The target is spore germination protein XC from Anoxybacillus.

Target sequence: MLIYSKKEKPMLKMDGVCFLHRYNKQACIPRRQLDGLRWVTKGTERTPIYIQPNGKMIGTLVVRGPKASVSYEIKDGRPVFTVDVQATGSIIELLKNMPEKQIIEYATKTVKKEIEDLFQLGVKEGIDTLQLSNALYRQNVNDWPKYTTNGLVPLTKDTLGKINVKLSIDTYRKSKK

Starting minibinder: MRFLVRYEVDGKEKEKALDFEEDGDIKEFEVDPNQVAVMRMEENEGGNIMFFFPIINIGPKKSVVKMKSVEEID

Every structure and binding outcome described here was predicted by computation, and none was measured.

## Round 1: I56V

Our model suggested that I56V enhanced recognition of the target. In the binder's fifth strand, I56 had rested against target L2, P10 and L12, while the shorter valine made no lasting contact. The binder shifted, and its I55 traded a backbone hydrogen bond with target K13 for one with D15. The benefit may have come from this repositioning, although it cost a salt bridge between binder E72 and target R22. V56 was carried forward.

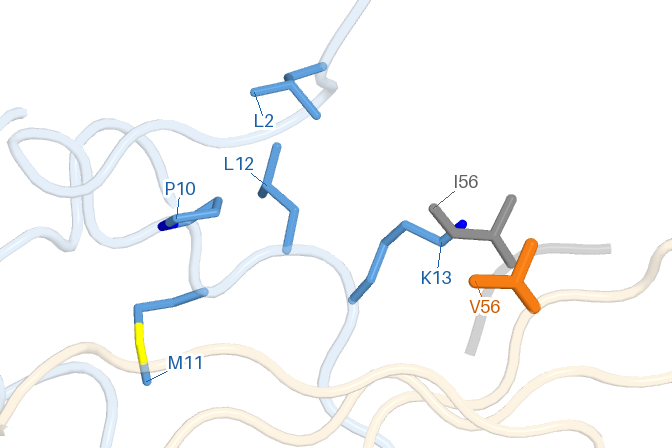
I56V near target L2, P10 and L12, with the old side chain gray, the new one orange and target residues blue. Throughout, dashed lines are the polar contacts of just the one model drawn; the text goes by what most predictions agree on, which may be fewer bonds.

## Round 2: F53Y

The binder carrying F53Y outperformed the running best in predicted binding. F53, also in the fifth strand, had formed a backbone hydrogen bond with target G16. Tyrosine kept it, bonded to the D15 backbone too, and lay across the target strand from D15 to C18. Glycine has no side chain, so G16 plausibly left room for a flat ring, though the contacts did not reveal the hydroxyl's role. Binder F51 also settled against target C18, and Y53 was kept.

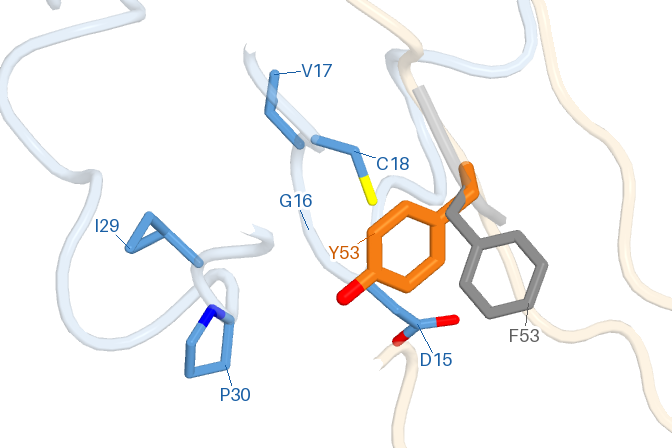
F53Y beside target D15, G16, V17 and C18.

## Round 3: Y53K

With Y53K, the target was predicted to be held far more weakly. Lysine preserved the backbone bonds and formed a salt bridge with target D15, but the ring's broad packing disappeared, as did the contact between binder F51 and target C18. An ion pair was apparently a poor substitute for covering this surface, so tyrosine stayed.

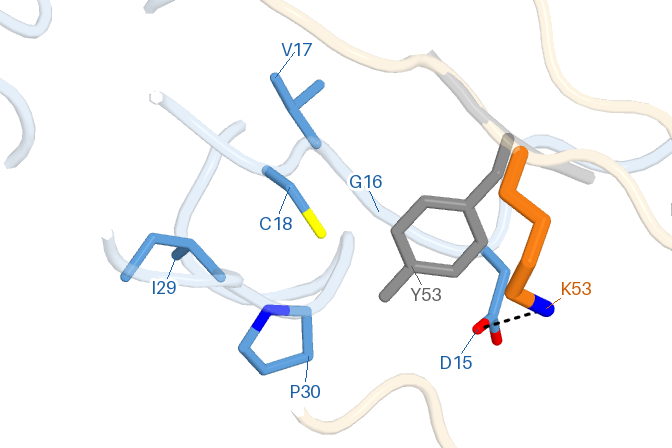
Y53K beside the target strand from D15 to C18.

## Round 4: M1S and F51L

The M1S and F51L variant was expected to bind about as well as the running best. Binder M1 had only grazed target R22, and serine made no steady contact. In the fifth strand, leucine retained F51's backbone bond with target C18 but lost its packing there. That packing seemed dispensable in this pair, but neither replacement was kept.

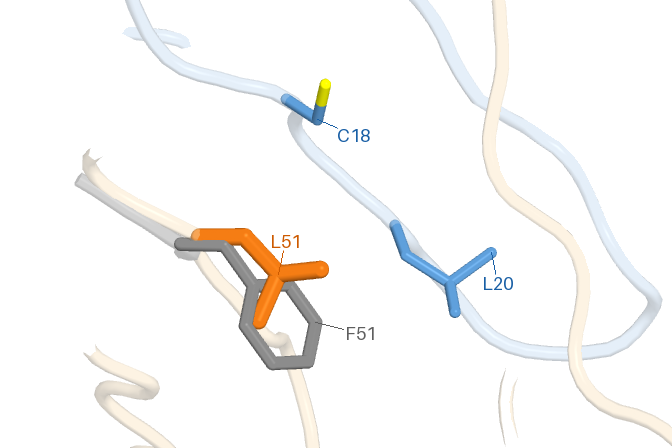
F51L next to target C18 and L20.

## Round 5: E45T and M67W

Our model indicated that E45T with M67W hindered recognition. In a binder loop, threonine preserved E45's hydrogen bonds with target N134 and reached S133 and W144, but lost contact with R138. In the sixth strand, tryptophan kept methionine's contact with target C28 and added a hydrogen bond to D15.

The binder also moved, breaking the links from its G46 to target N134 and from its N48 to target H21. The new contacts may not have paid for that rearrangement. Either replacement could have been responsible, and both were dropped.

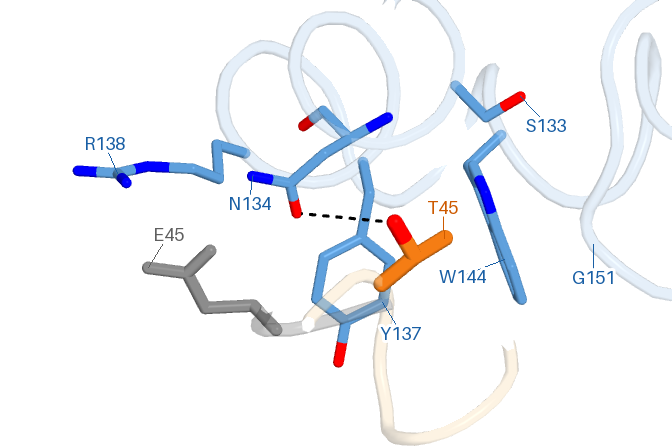
E45T among target S133, N134, Y137, R138 and W144.

## Round 6: F51H and Y53N

The binder carrying F51H and Y53N fell far short of the running best in predicted binding. The original rings had covered the target strand from D15 to C18. With smaller, more polar side chains, the binder could not be placed reliably, so no new contacts could be read. Losing so much hydrophobic surface was a plausible cause, and the pair was discarded.

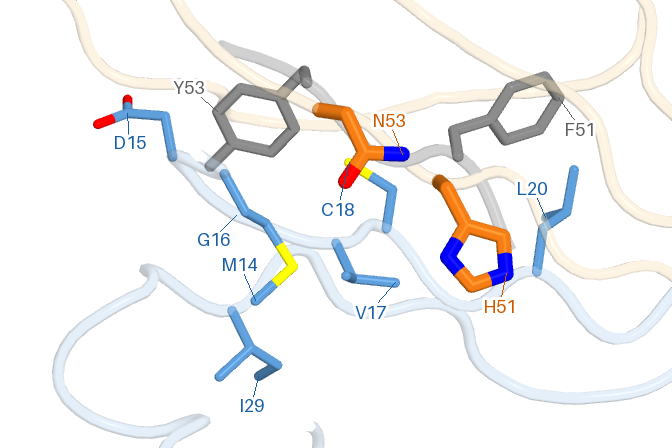
F51H and Y53N near target D15, G16, V17, C18 and L20.

## Round 7: I55R and S69Y

Adopting I55R and S69Y was predicted to loosen the hold on the target greatly. Arginine formed a salt bridge with target D15, but its backbone bond switched from D15 to K13. In the sixth strand, tyrosine leaned on target Q26, which serine had only brushed. Binder F51 lost its packing against C18. These contacts did not clearly explain so large a decline, and neither replacement was retained.

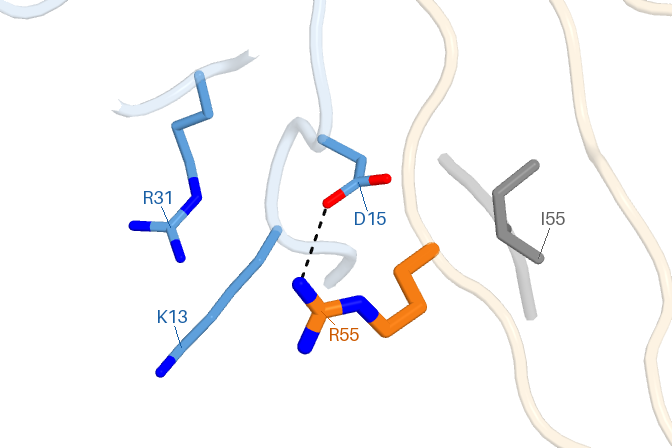
I55R near target K13, D15 and R31.

## Round 8: M67Q

The M67Q variant was expected to bind far less tightly than the running best. Methionine had rested on target C28, whereas glutamine lay against G16 and C18. Binder F51 lost its packing on C18, and binder V70 its backbone hydrogen bond to target Q26. A polar amide probably suited this largely nonpolar patch less well than methionine's flexible, greasy chain. M67 stayed.

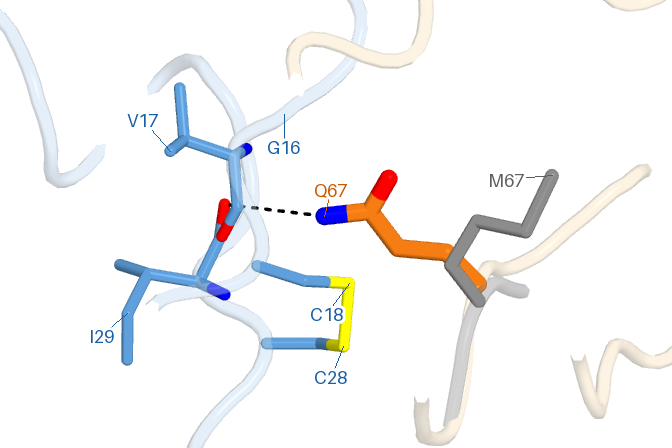
M67Q near target G16, C18 and C28.

## Round 9: E28D and Y53M

Our model suggested that E28D with Y53M severely hindered recognition. E28, in the binder's third strand, had made only glancing contact with target L2 and I3, and aspartate made none that lasted. M53 merely skimmed target D15 and G16, losing tyrosine's backbone bonds and broad packing. That made Y53M the likelier cause, though it was not tested alone. Both were dropped.

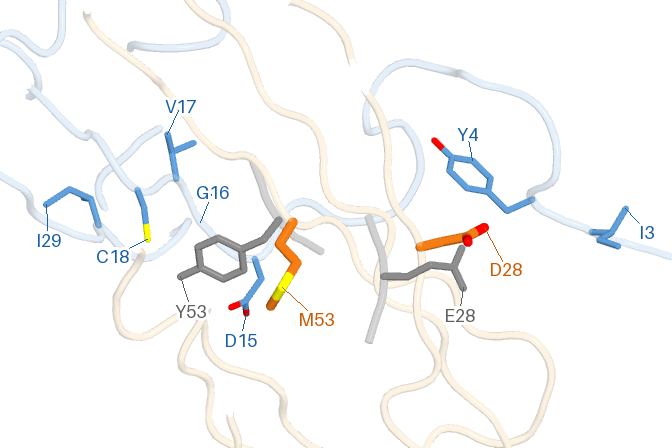
Y53M and E28D, with target D15 to C18, I3 and Y4.

## Round 10: I26Y and F52Y

The binder carrying I26Y and F52Y roughly matched the running best in predicted binding. In the third strand, Y26 lay against target Y4 as isoleucine had. In the fifth, Y52 kept phenylalanine's contacts with target M14 and V17 while exchanging T41 for P10. Similar packing probably explained the similar result, and the running best was unchanged.

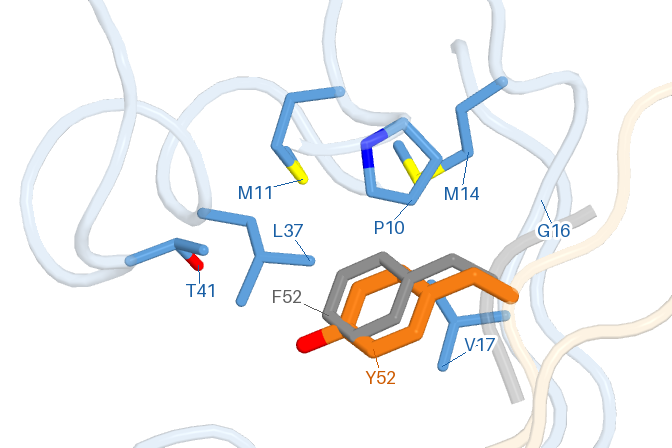
F52Y among target P10, M14, V17 and T41.

## Round 11: I26Y and I49E

With I26Y and I49E, the target was predicted to be held much more weakly. Binder I49 had paired with the backbone of target L20 and packed against that residue. Glutamate lost both interactions and brought a negative charge near target D128. The binder shifted, and its Y26 no longer reached target Y4. Since I26Y had been tolerated in round 10, suspicion fell on I49E, through lost strand pairing and perhaps repulsion. Neither was kept.

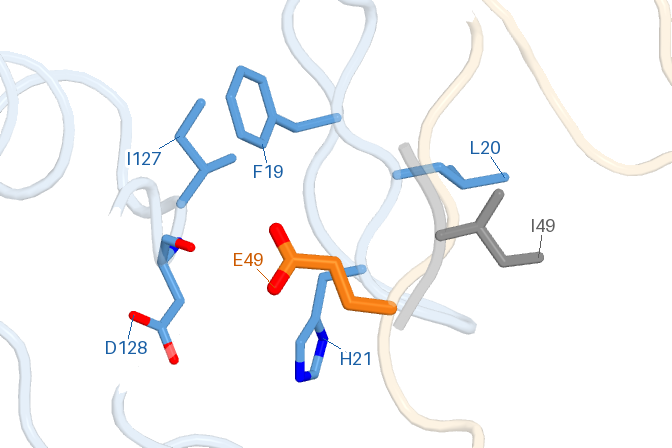
I49E near target F19, L20, H21 and D128.

## Round 12: I26T and N48D

The I26T and N48D variant was expected to bind more tightly than the running best. Threonine gave up the contact with target Y4. In the fifth strand, aspartate preserved asparagine's hydrogen bond and packing with target H21, despite sitting near the like-charged D128.

The gains appeared elsewhere: binder F51 reached target L20, while binder E71 and E72 engaged target N24 through packing and a backbone hydrogen bond, respectively. A better fit along the sixth strand may have helped, but neither replacement could be credited alone. Both were carried forward.

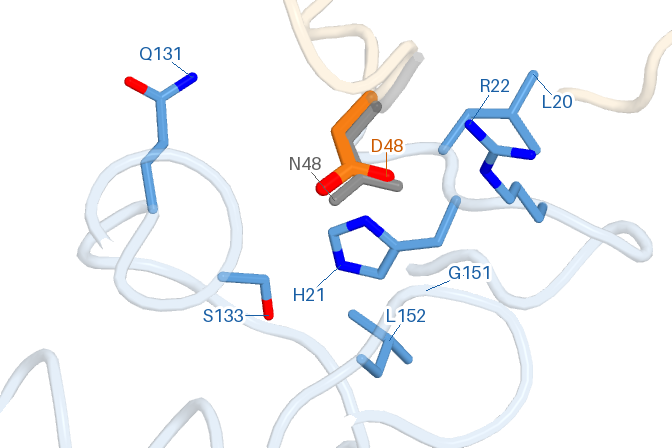
N48D near target L20, H21 and R22.

## Round 13: D25N and Y53I

Our model indicated that D25N with Y53I greatly hindered recognition. In the third strand, asparagine lost D25's faint contact with target K6. Isoleucine kept the backbone bond to target G16 but packed only against C18, and the binder's links to D15 and N24 fell away. A branched side chain probably could not cover the strand as a ring did, though D25N may have contributed. The pair was discarded.

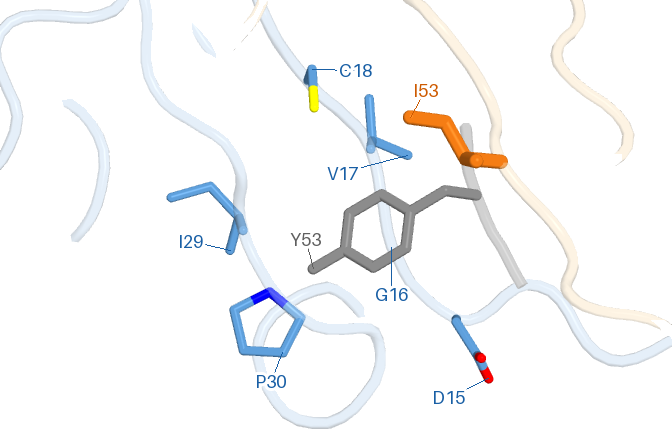
Y53I beside target D15, G16, V17 and C18.

## Round 14: R40K and E71H

The binder carrying R40K and E71H was about level with the running best in predicted binding. In the fourth strand, lysine lost arginine's hydrogen bond to the target K6 backbone and only grazed K7. H71 kept the contact with target N24 and added Q26. These changes may have cancelled out or mattered little, and neither was adopted.

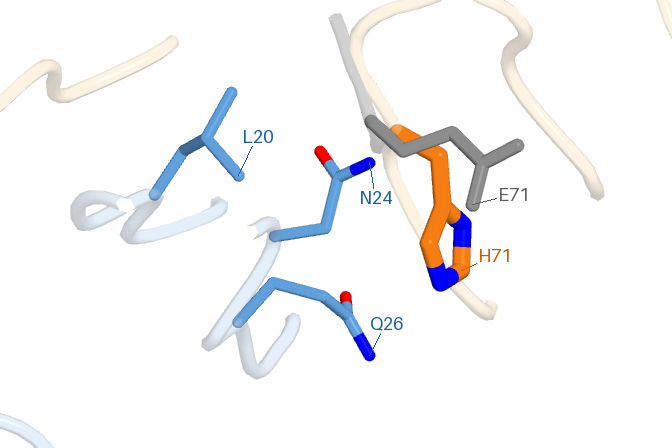
E71H near target N24 and Q26.

## Round 15: G46L

With G46L, the target was predicted to be held about equally tightly. This loop glycine had made a backbone hydrogen bond to target N134. Leucine instead nestled against S133, N134, Y137 and W144, while neighboring binder E45 also lost its backbone bond to N134. New packing seemed to offset lost hydrogen bonds, and glycine stayed.

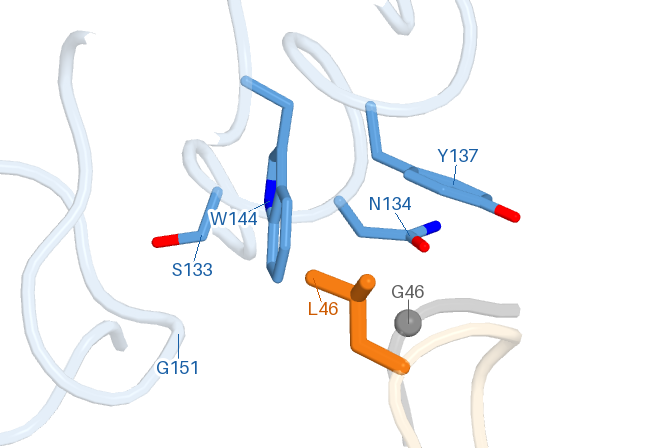
G46L among target S133, N134, Y137 and W144.

## Round 16: N44D and F51I

The N44D and F51I variant was expected to bind less tightly than the running best. In the fourth strand, D44 touched target N134 as asparagine had. I51 kept the backbone bond to target C18 and the contact with L20, but stopped packing on C18, and binder E71 and E72 let go of target N24. Leucine had lost the same C18 packing without penalty in round 4, so the N24 contacts or the added charge may have mattered more. Both were dropped.

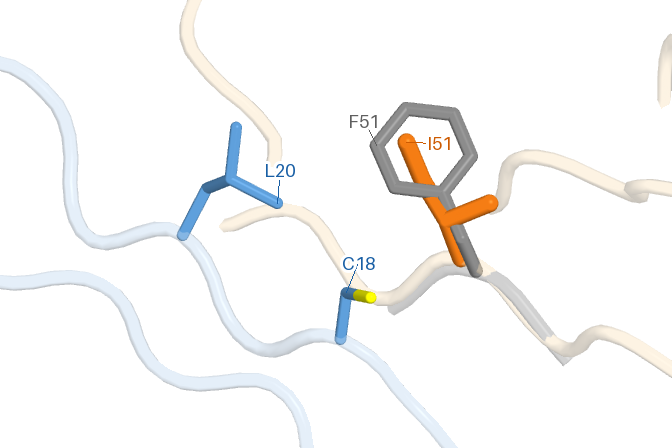
F51I next to target C18 and L20.

## What the target wants

The best design overall came from round 12 and carried I26T, N48D, F53Y and I56V. It was predicted to bind far better than the starting design, with a confidently modelled interface.

Final sequence: MRFLVRYEVDGKEKEKALDFEEDGDTKEFEVDPNQVAVMRMEENEGGDIMFFYPIVNIGPKKSVVKMKSVEEID

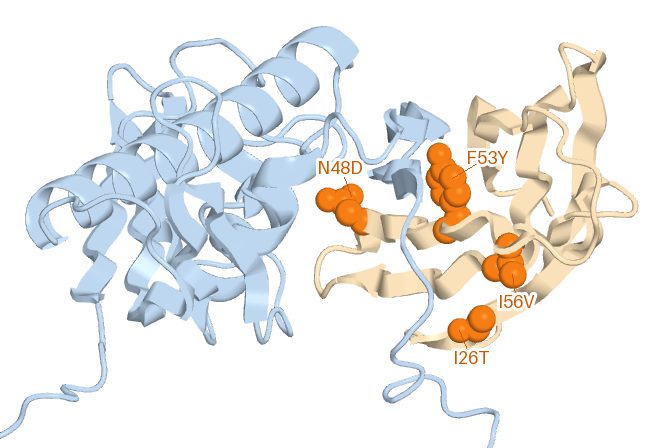
The final complex, with the target pale blue, the binder pale orange and side chains that differ from the start as orange spheres.

The predictions favored a binder strand paired backbone to backbone with target D15 to L20, through binder positions 49, 51, 53 and 55. Tyrosine at 53 was the clearest preference, lying flat over target D15 to C18. Around it, the favored side chains were hydrophobic: I49, M50, phenylalanine or perhaps leucine at 51, an aromatic ring at 52, methionine at 67 against target C28, and the smaller valine at 56.

Polar contacts flanked this core. Binder E45 and G46 engaged the target helix bearing N134 and R138, D48 bonded to target H21, and the sixth strand reached target N24 and Q26.

The predictions argued against giving up the ring at 53 or placing glutamine at 67 and, less directly, against glutamate at 49. Salt bridges to target D15 did not rescue either variant that formed one, so preserving the strand pairing and its packing looked more valuable than adding charge pairs.